# Designing a minibinder against DNA gyrase subunit A

A tryptophan in a loop near the N-terminus marks one edge of the binding site on this target, a sequence from DNA gyrase subunit A of Tsukamurella. Beyond it lie helices that mix aliphatic side chains with arginines and acidic residues. The binder is a 93-residue minibinder.

Target sequence: MTGRDPWITLEQQRARRDILVAIAEAMDHHRDVLEIMFAADDIDGAVAELQARYGWTAHQAAAVTDLQWRRLPRVERERITTALGDLTAEIARVEAEQHNLREL

Starting binder: SEEELKERYKKILQGIFGRIYNLSDKVAENGKEEDIEKLKYSVEEALEVAKKSGNEKLIEKLEELLEVVENPDSDILDLMLGVAEARLEFRSQ

Modelled complex:
Amino acid sequence: MTGRDPWITLEQQRARRDILVAIAEAMDHHRDVLEIMFAADDIDGAVAELQARYGWTAHQAAAVTDLQWRRLPRVERERITTALGDLTAEIARVEAEQHNLREL
Amino acid sequence: SEEELKERYKKILQGIFGRIYNLSDKVAENGKEEDIEKLKYSVEEALEVAKKSGNEKLIEKLEELLEVVENPDSDILDLMLGVAEARLEFRSQ
Repeated sequence: MTGRDPWITLEQQRARRDILVAIAEAMDHHRDVLEIMFAADDIDGAVAELQARYGWTAHQAAAVTDLQWRRLPRVERERITTALGDLTAEIARVEAEQHNLREL
Repeated sequence: SEEELKERYKKILQGIFGRIYNLSDKVAENGKEEDIEKLKYSVEEALEVAKKSGNEKLIEKLEELLEVVENPDSDILDLMLGVAEARLEFRSQ
């Protein structure tokens, strides 16, 4: 009943996807993210504003605040979007398989 | 037979990747030295099997992942990307 990768749970896959989604969103809105960071008094305030503005979980916002400048060049961003695309497709495949079995 | 041996290596690697995923999650959460050492051992184990199977592309990705695990300046994203890239290579075989 599990997907192609039974040694990885769907919950783990979704958690990893959620981190990559937040990072990709942050890259798409990098000016706004930086403005939030500079406007904050401390890291807790930055995390709270990022969560409020983008609807991120605490884990997602934390990953965004740890994002390094070296990730911004195109090749580095492409590594992230490639990993996100692969993981998203795998999750969709596993979810579709689980849904089809339950409809029986 | 040759086909049976390759299938055994694939199953062994699947088990090791399961441990790598779990340990990488623990390292990402806490960064504890104990979990980092266990992760390093698991990556080295996968690398040894990949070398025995002659899978050159997987060897390259596991060596890159090992470098990430051994680098104290690596972050969560370095680890997640390294694991994902090694898994993608493993699945492509």

Every structure here, and every gain, loss or lack of change in affinity, is a computed estimate rather than a measurement.

At the start, the binder's helix 1 lies against target W7, I8, Q12 and R16. Its helix 4 meets the target's aliphatic residues and forms salt bridges with, among others, target R70, R71, R79 and E90. Each design carries one binder mutation and is compared with the current lead, initially the starting sequence.

## Helix 4 and the tryptophan loop

As a result of L77F, much predicted affinity is lost. Binder L77 nestles against target I23, R71 and I80, whereas the phenylalanine variant cannot be placed reliably. The rigid ring is probably too bulky for this space.

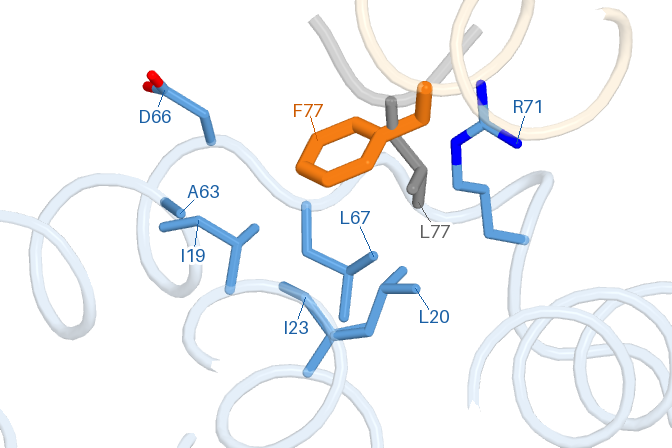
L77F near target I19, L20, I23, L67 and R71, with the old side chain gray, the new one orange and target residues blue. The close-ups each come from a single predicted structure, whose polar contacts are dashed; the discussion ignores those that don't recur across predictions.

A84T is predicted to be strongly affinity-reducing. Binder A84 has no persistent contact with the target, yet threonine leaves the binding mode uncertain. Contacts do not explain this, though a branched side chain may crowd the interface or strain the helix.

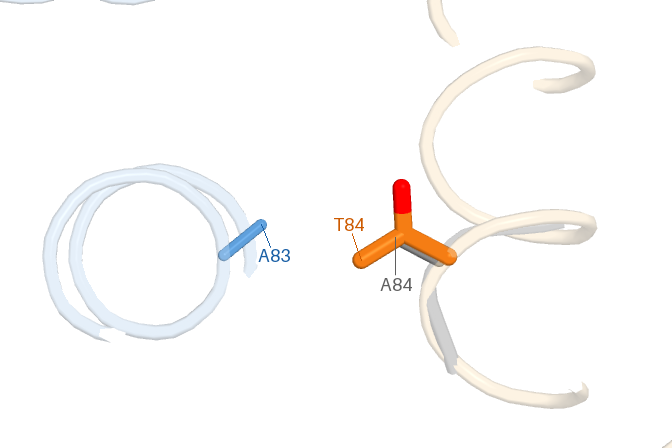
A84T near target A83, with the variant laid onto the earlier design's pose.

The R87Y variant is predicted to be a far better binder and becomes the current lead. The arginine forms salt bridges with target D5 and E90 and rests on W7; the tyrosine lies against I8 instead. Binder L88 gains contact with target L87 and E90, and binder D75 a hydrogen bond to target Q68, while binder D25 loses its bond to target Q12. The ring plausibly seats the helix better by covering a nonpolar surface.

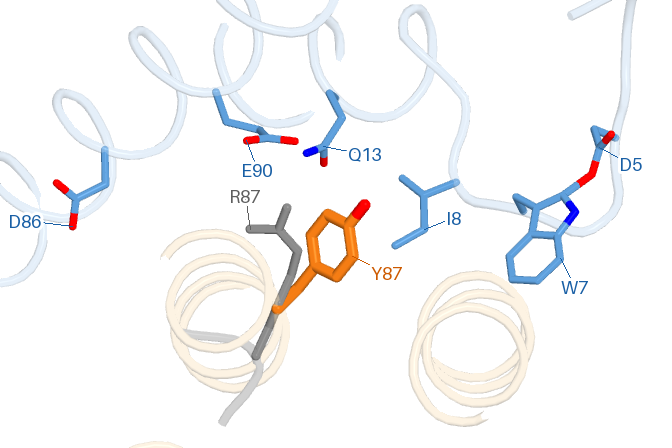
R87Y among target D5, W7, I8 and E90.

## Polar contacts on both helices

With E85I, modelled affinity falls steeply. Binder E85 leans on target R79 and forms a salt bridge with it. Isoleucine cannot pair with that charge, which may be why no dependable complex emerges.

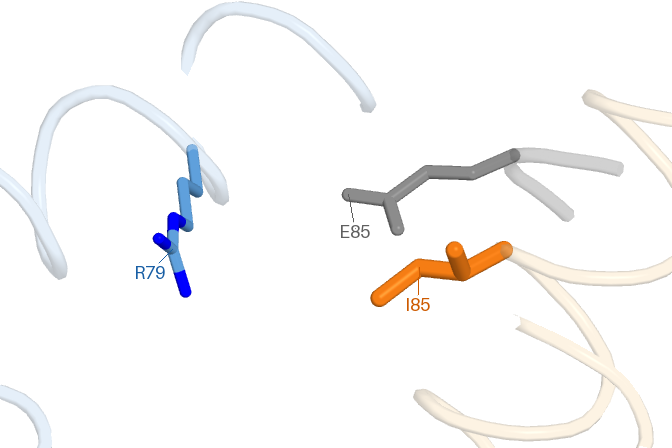
E85I beside target R79.

Y21Q is computed to reduce affinity. Binder Y21 touches target I8 and R16 and hydrogen-bonds to Q13; glutamine engages only R16, partly through a backbone hydrogen bond. Binder D25 regains target Q12, but binder S24 loses its bond to target R16. The ring's broad coverage appears hard to replace with an amide.

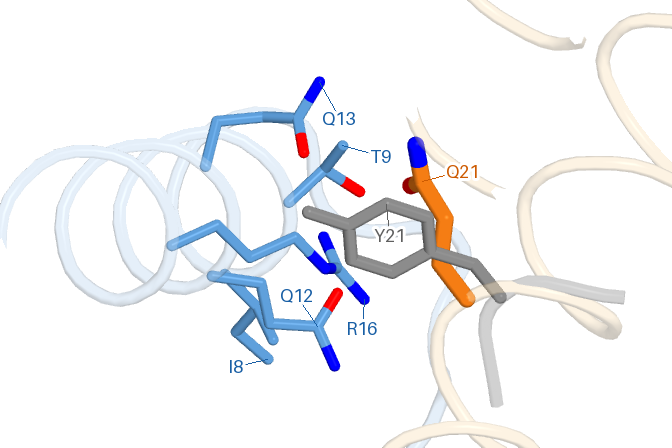
Y21Q with target I8, Q13 and R16.

The R91Q variant is expected to bind far less well than the current lead. Binder R91 lies along target E90 and forms a salt bridge with it, while glutamine offers only a hydrogen bond. The bond from binder D75 to target Q68 also disappears. A neutral amide seems a poor substitute for the ion pair.

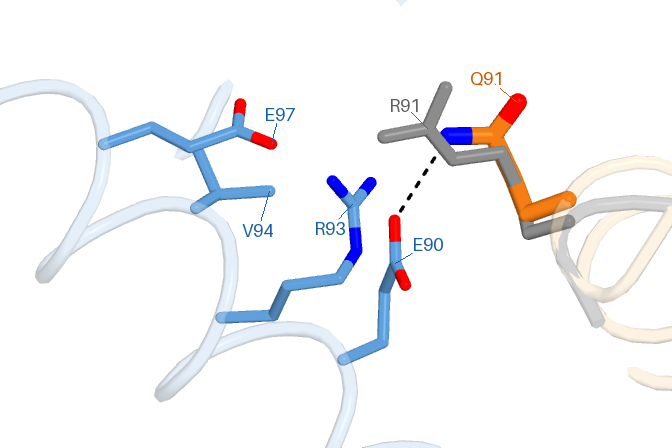
R91Q near target E90, V94 and E97.

## The face opposite target R79

L81W brings a large loss of predicted affinity. Binder L81 sits against target R79, presumably along the hydrocarbon part of its side chain. With tryptophan the binder has no well-defined placement, suggesting that an indole does not fit.

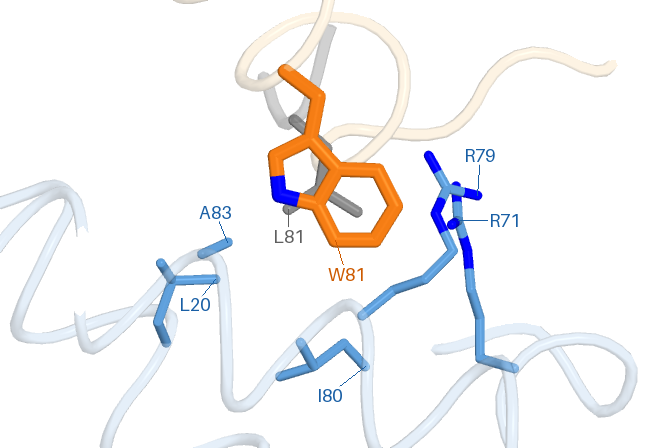
L81W among target L20, R79, I80 and A83.

E85R is strongly affinity-reducing in the prediction. The salt bridge to target R79 is gone, and the new arginine only grazes that residue. Binder Y21 gains contact with target Q13, but binder L81 leaves R79 and binder D75 loses its bond to target Q68. Repulsion between like charges probably adds to the cost of the missing bridge.

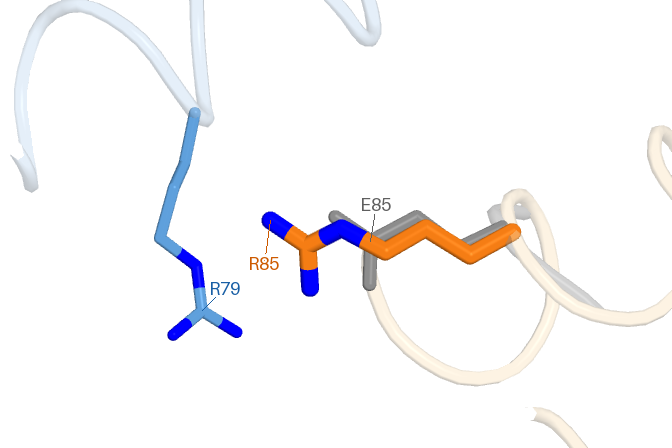
E85R facing target R79.

## The C-terminal half of helix 4

The Y87E variant is modelled as a much poorer binder. Glutamate rests on target W7 instead of I8, as binder F90 now also does, and binder L88 loses target L87 and E90. New polar links, including one from binder D75 to target R70, do not compensate. The ring's contribution to seating the helix seems to be lost, and an acid near target E90 may also be repelled.

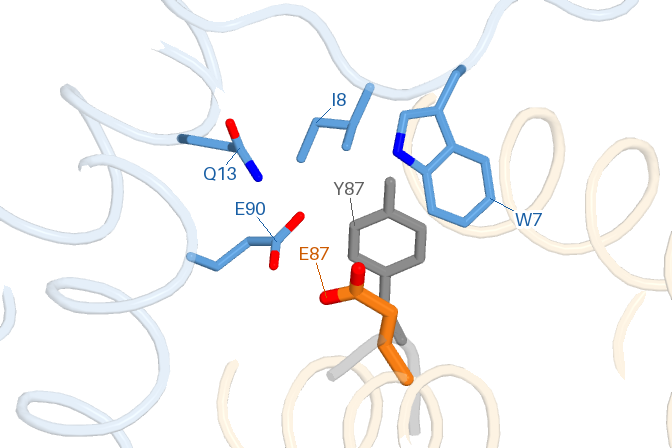
Y87E with target W7, I8 and E90.

R91K lowers computed affinity. Lysine still touches target E90 but does not form the arginine's salt bridge, although binder D25 recovers its bond to target Q12. The penalty is smaller than with glutamine, suggesting that positive charge helps and that arginine's reach and geometry help further.

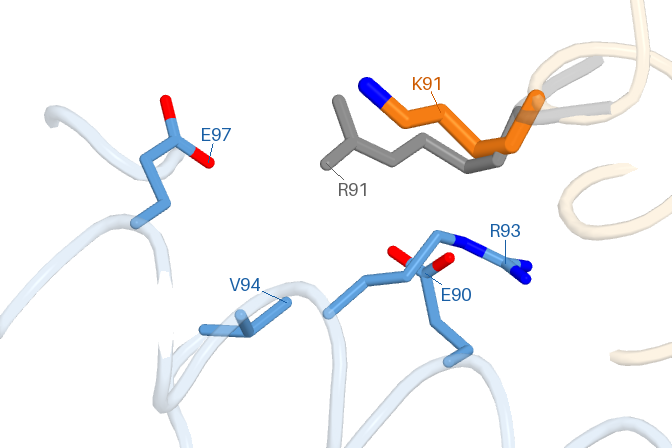
R91K near target E90, V94 and E97.

E85Q is predicted to weaken binding greatly. Glutamine has nearly the shape of glutamate, yet makes no lasting contact with target R79 or any other target residue. Binder L81 also loses R79, and binder Q14 loses target W7. Such a cost from so similar a side chain points to the charge itself.

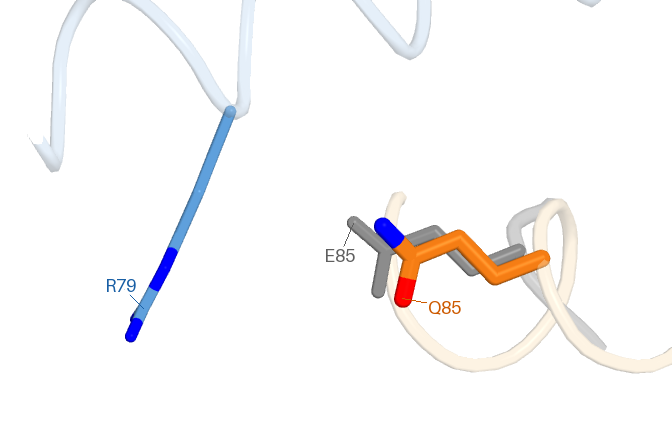
E85Q beside target R79.

The Y87V variant is expected to be a far worse binder than the current lead. Valine gives up target I8 and only brushes W7. As with glutamate, binder F90 meets target W7 while binder L88 parts from target L87 and E90. Nonpolar character alone is apparently insufficient without the tyrosine's size.

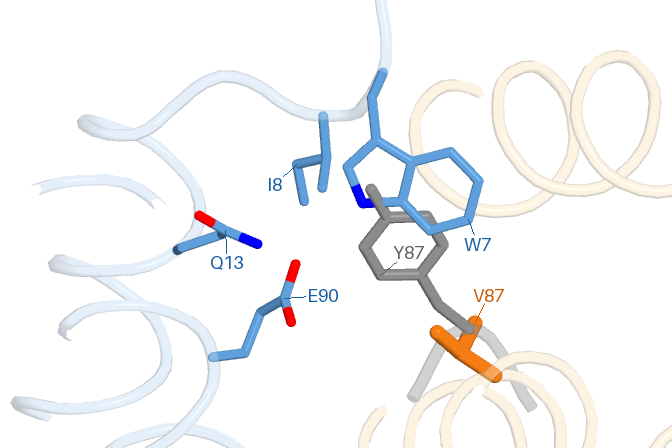
Y87V with target W7, I8 and E90.

## The arginines and the aliphatic patch

With D78N, predicted affinity is lost. Binder D78 forms salt bridges with target R70 and R71; asparagine instead touches R71 and hydrogen-bonds to R79. Binder D75 stays against target Q68 but no longer bonds to it. These neutral contacts probably recover only part of the electrostatic attraction.

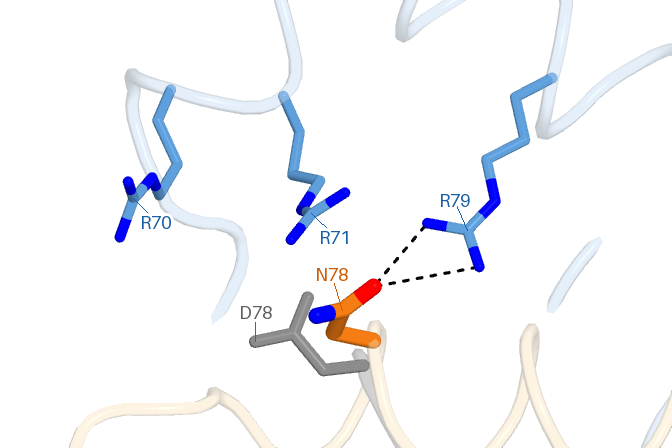
D78N among target R70, R71 and R79.

L81D is computed to be severely affinity-reducing. The leucine's contact with target R79 gives way to an unresolved binding mode, even though aspartate could in principle pair with arginine. Taken with L81W, this suggests that the position needs a nonpolar side chain of moderate size.

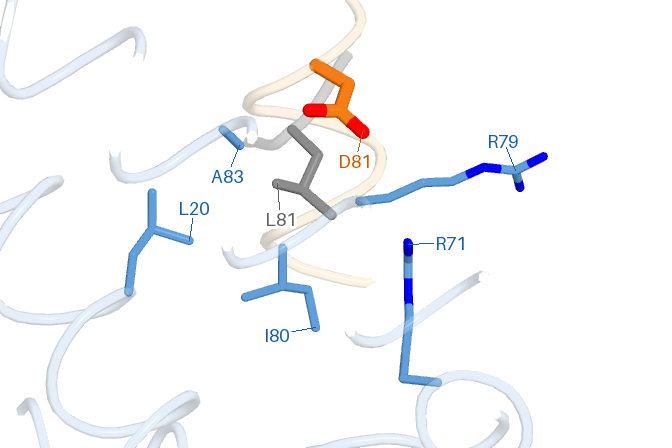
L81D among target L20, R79, I80 and A83.

The E85D variant is predicted to bind less well. Aspartate keeps the charge but is one methylene shorter, and has no stable contact with target R79. Binder R91 gains a salt bridge to target E97, while binder L88 loses target L87. This is the mildest loss at position 85, consistent with both charge and length mattering.

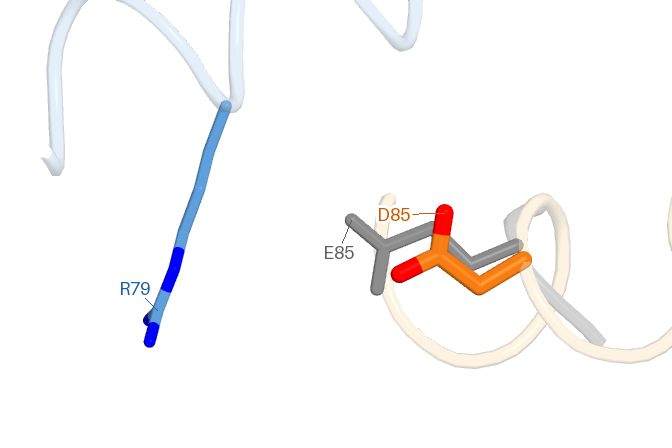
E85D beside target R79.

As a result of S24E, modelled affinity is gained, and this design becomes the current lead. The serine's hydrogen bond to target R16 becomes a salt bridge, and binder Y21 gains a backbone hydrogen bond to the same residue. A longer, charged side chain likely holds the arginine more firmly, alongside binder D25.

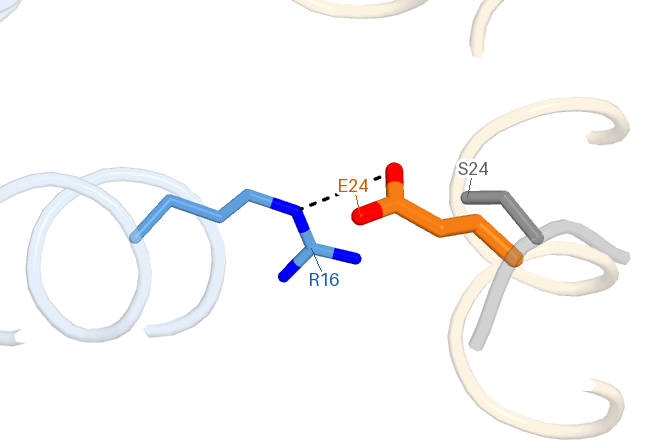
S24E facing target R16.

M80I is predicted to be strongly affinity-reducing. Binder M80 spreads across target R16, I19 and L20, whereas the isoleucine variant has no trustworthy position on the target. Both side chains are nonpolar, so shape is the likely cause: unbranched methionine can bend and reach where isoleucine cannot.

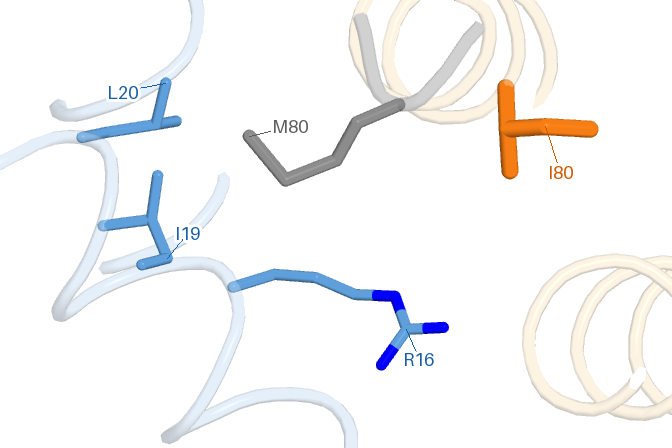
M80I near target R16, I19 and L20, with the variant laid onto the earlier design's pose.

## The complete interface

The best design is R87Y+S24E. It has a confidently modelled interface and is predicted to bind far better than the starting sequence.

Final binder: SEEELKERYKKILQGIFGRIYNLEDKVAENGKEEDIEKLKYSVEEALEVAKKSGNEKLIEKLEELLEVVENPDSDILDLMLGVAEAYLEFRSQ

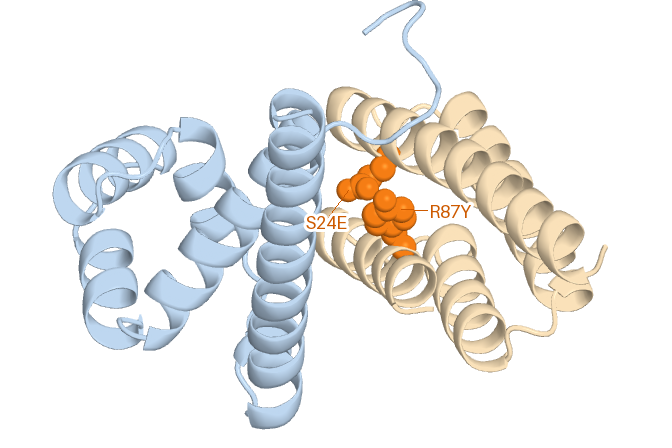
The whole final complex, with the target pale blue, the binder pale orange and the side chains that differ from the start as orange spheres.

The predictions favor a closely fitted nonpolar core on binder helix 4: leucine at 77 against target I23 and I80, methionine at 80 across target I19 and L20, leucine at 81 against target R79 and I80, and a small alanine at 84. Toward the tryptophan loop, they favor tyrosines at binder positions 21 and 87, both touching target I8.

Around this core, they favor complementary charges with enough reach. Binder E24 pairs with target R16, binder D78 with target R70 and R71, binder E85 with target R79, and binder R91 with target E90.

The predictions argue against larger rings at binder 77 and 81, an acid at 81, branching near the backbone at 80 and 84, and replacing either tyrosine with a smaller, nonaromatic residue. They also disfavor neutralizing the charges at 78, 85 and 91 or reversing the one at 85. Even charge-preserving substitutions at 85 and 91 cost predicted affinity.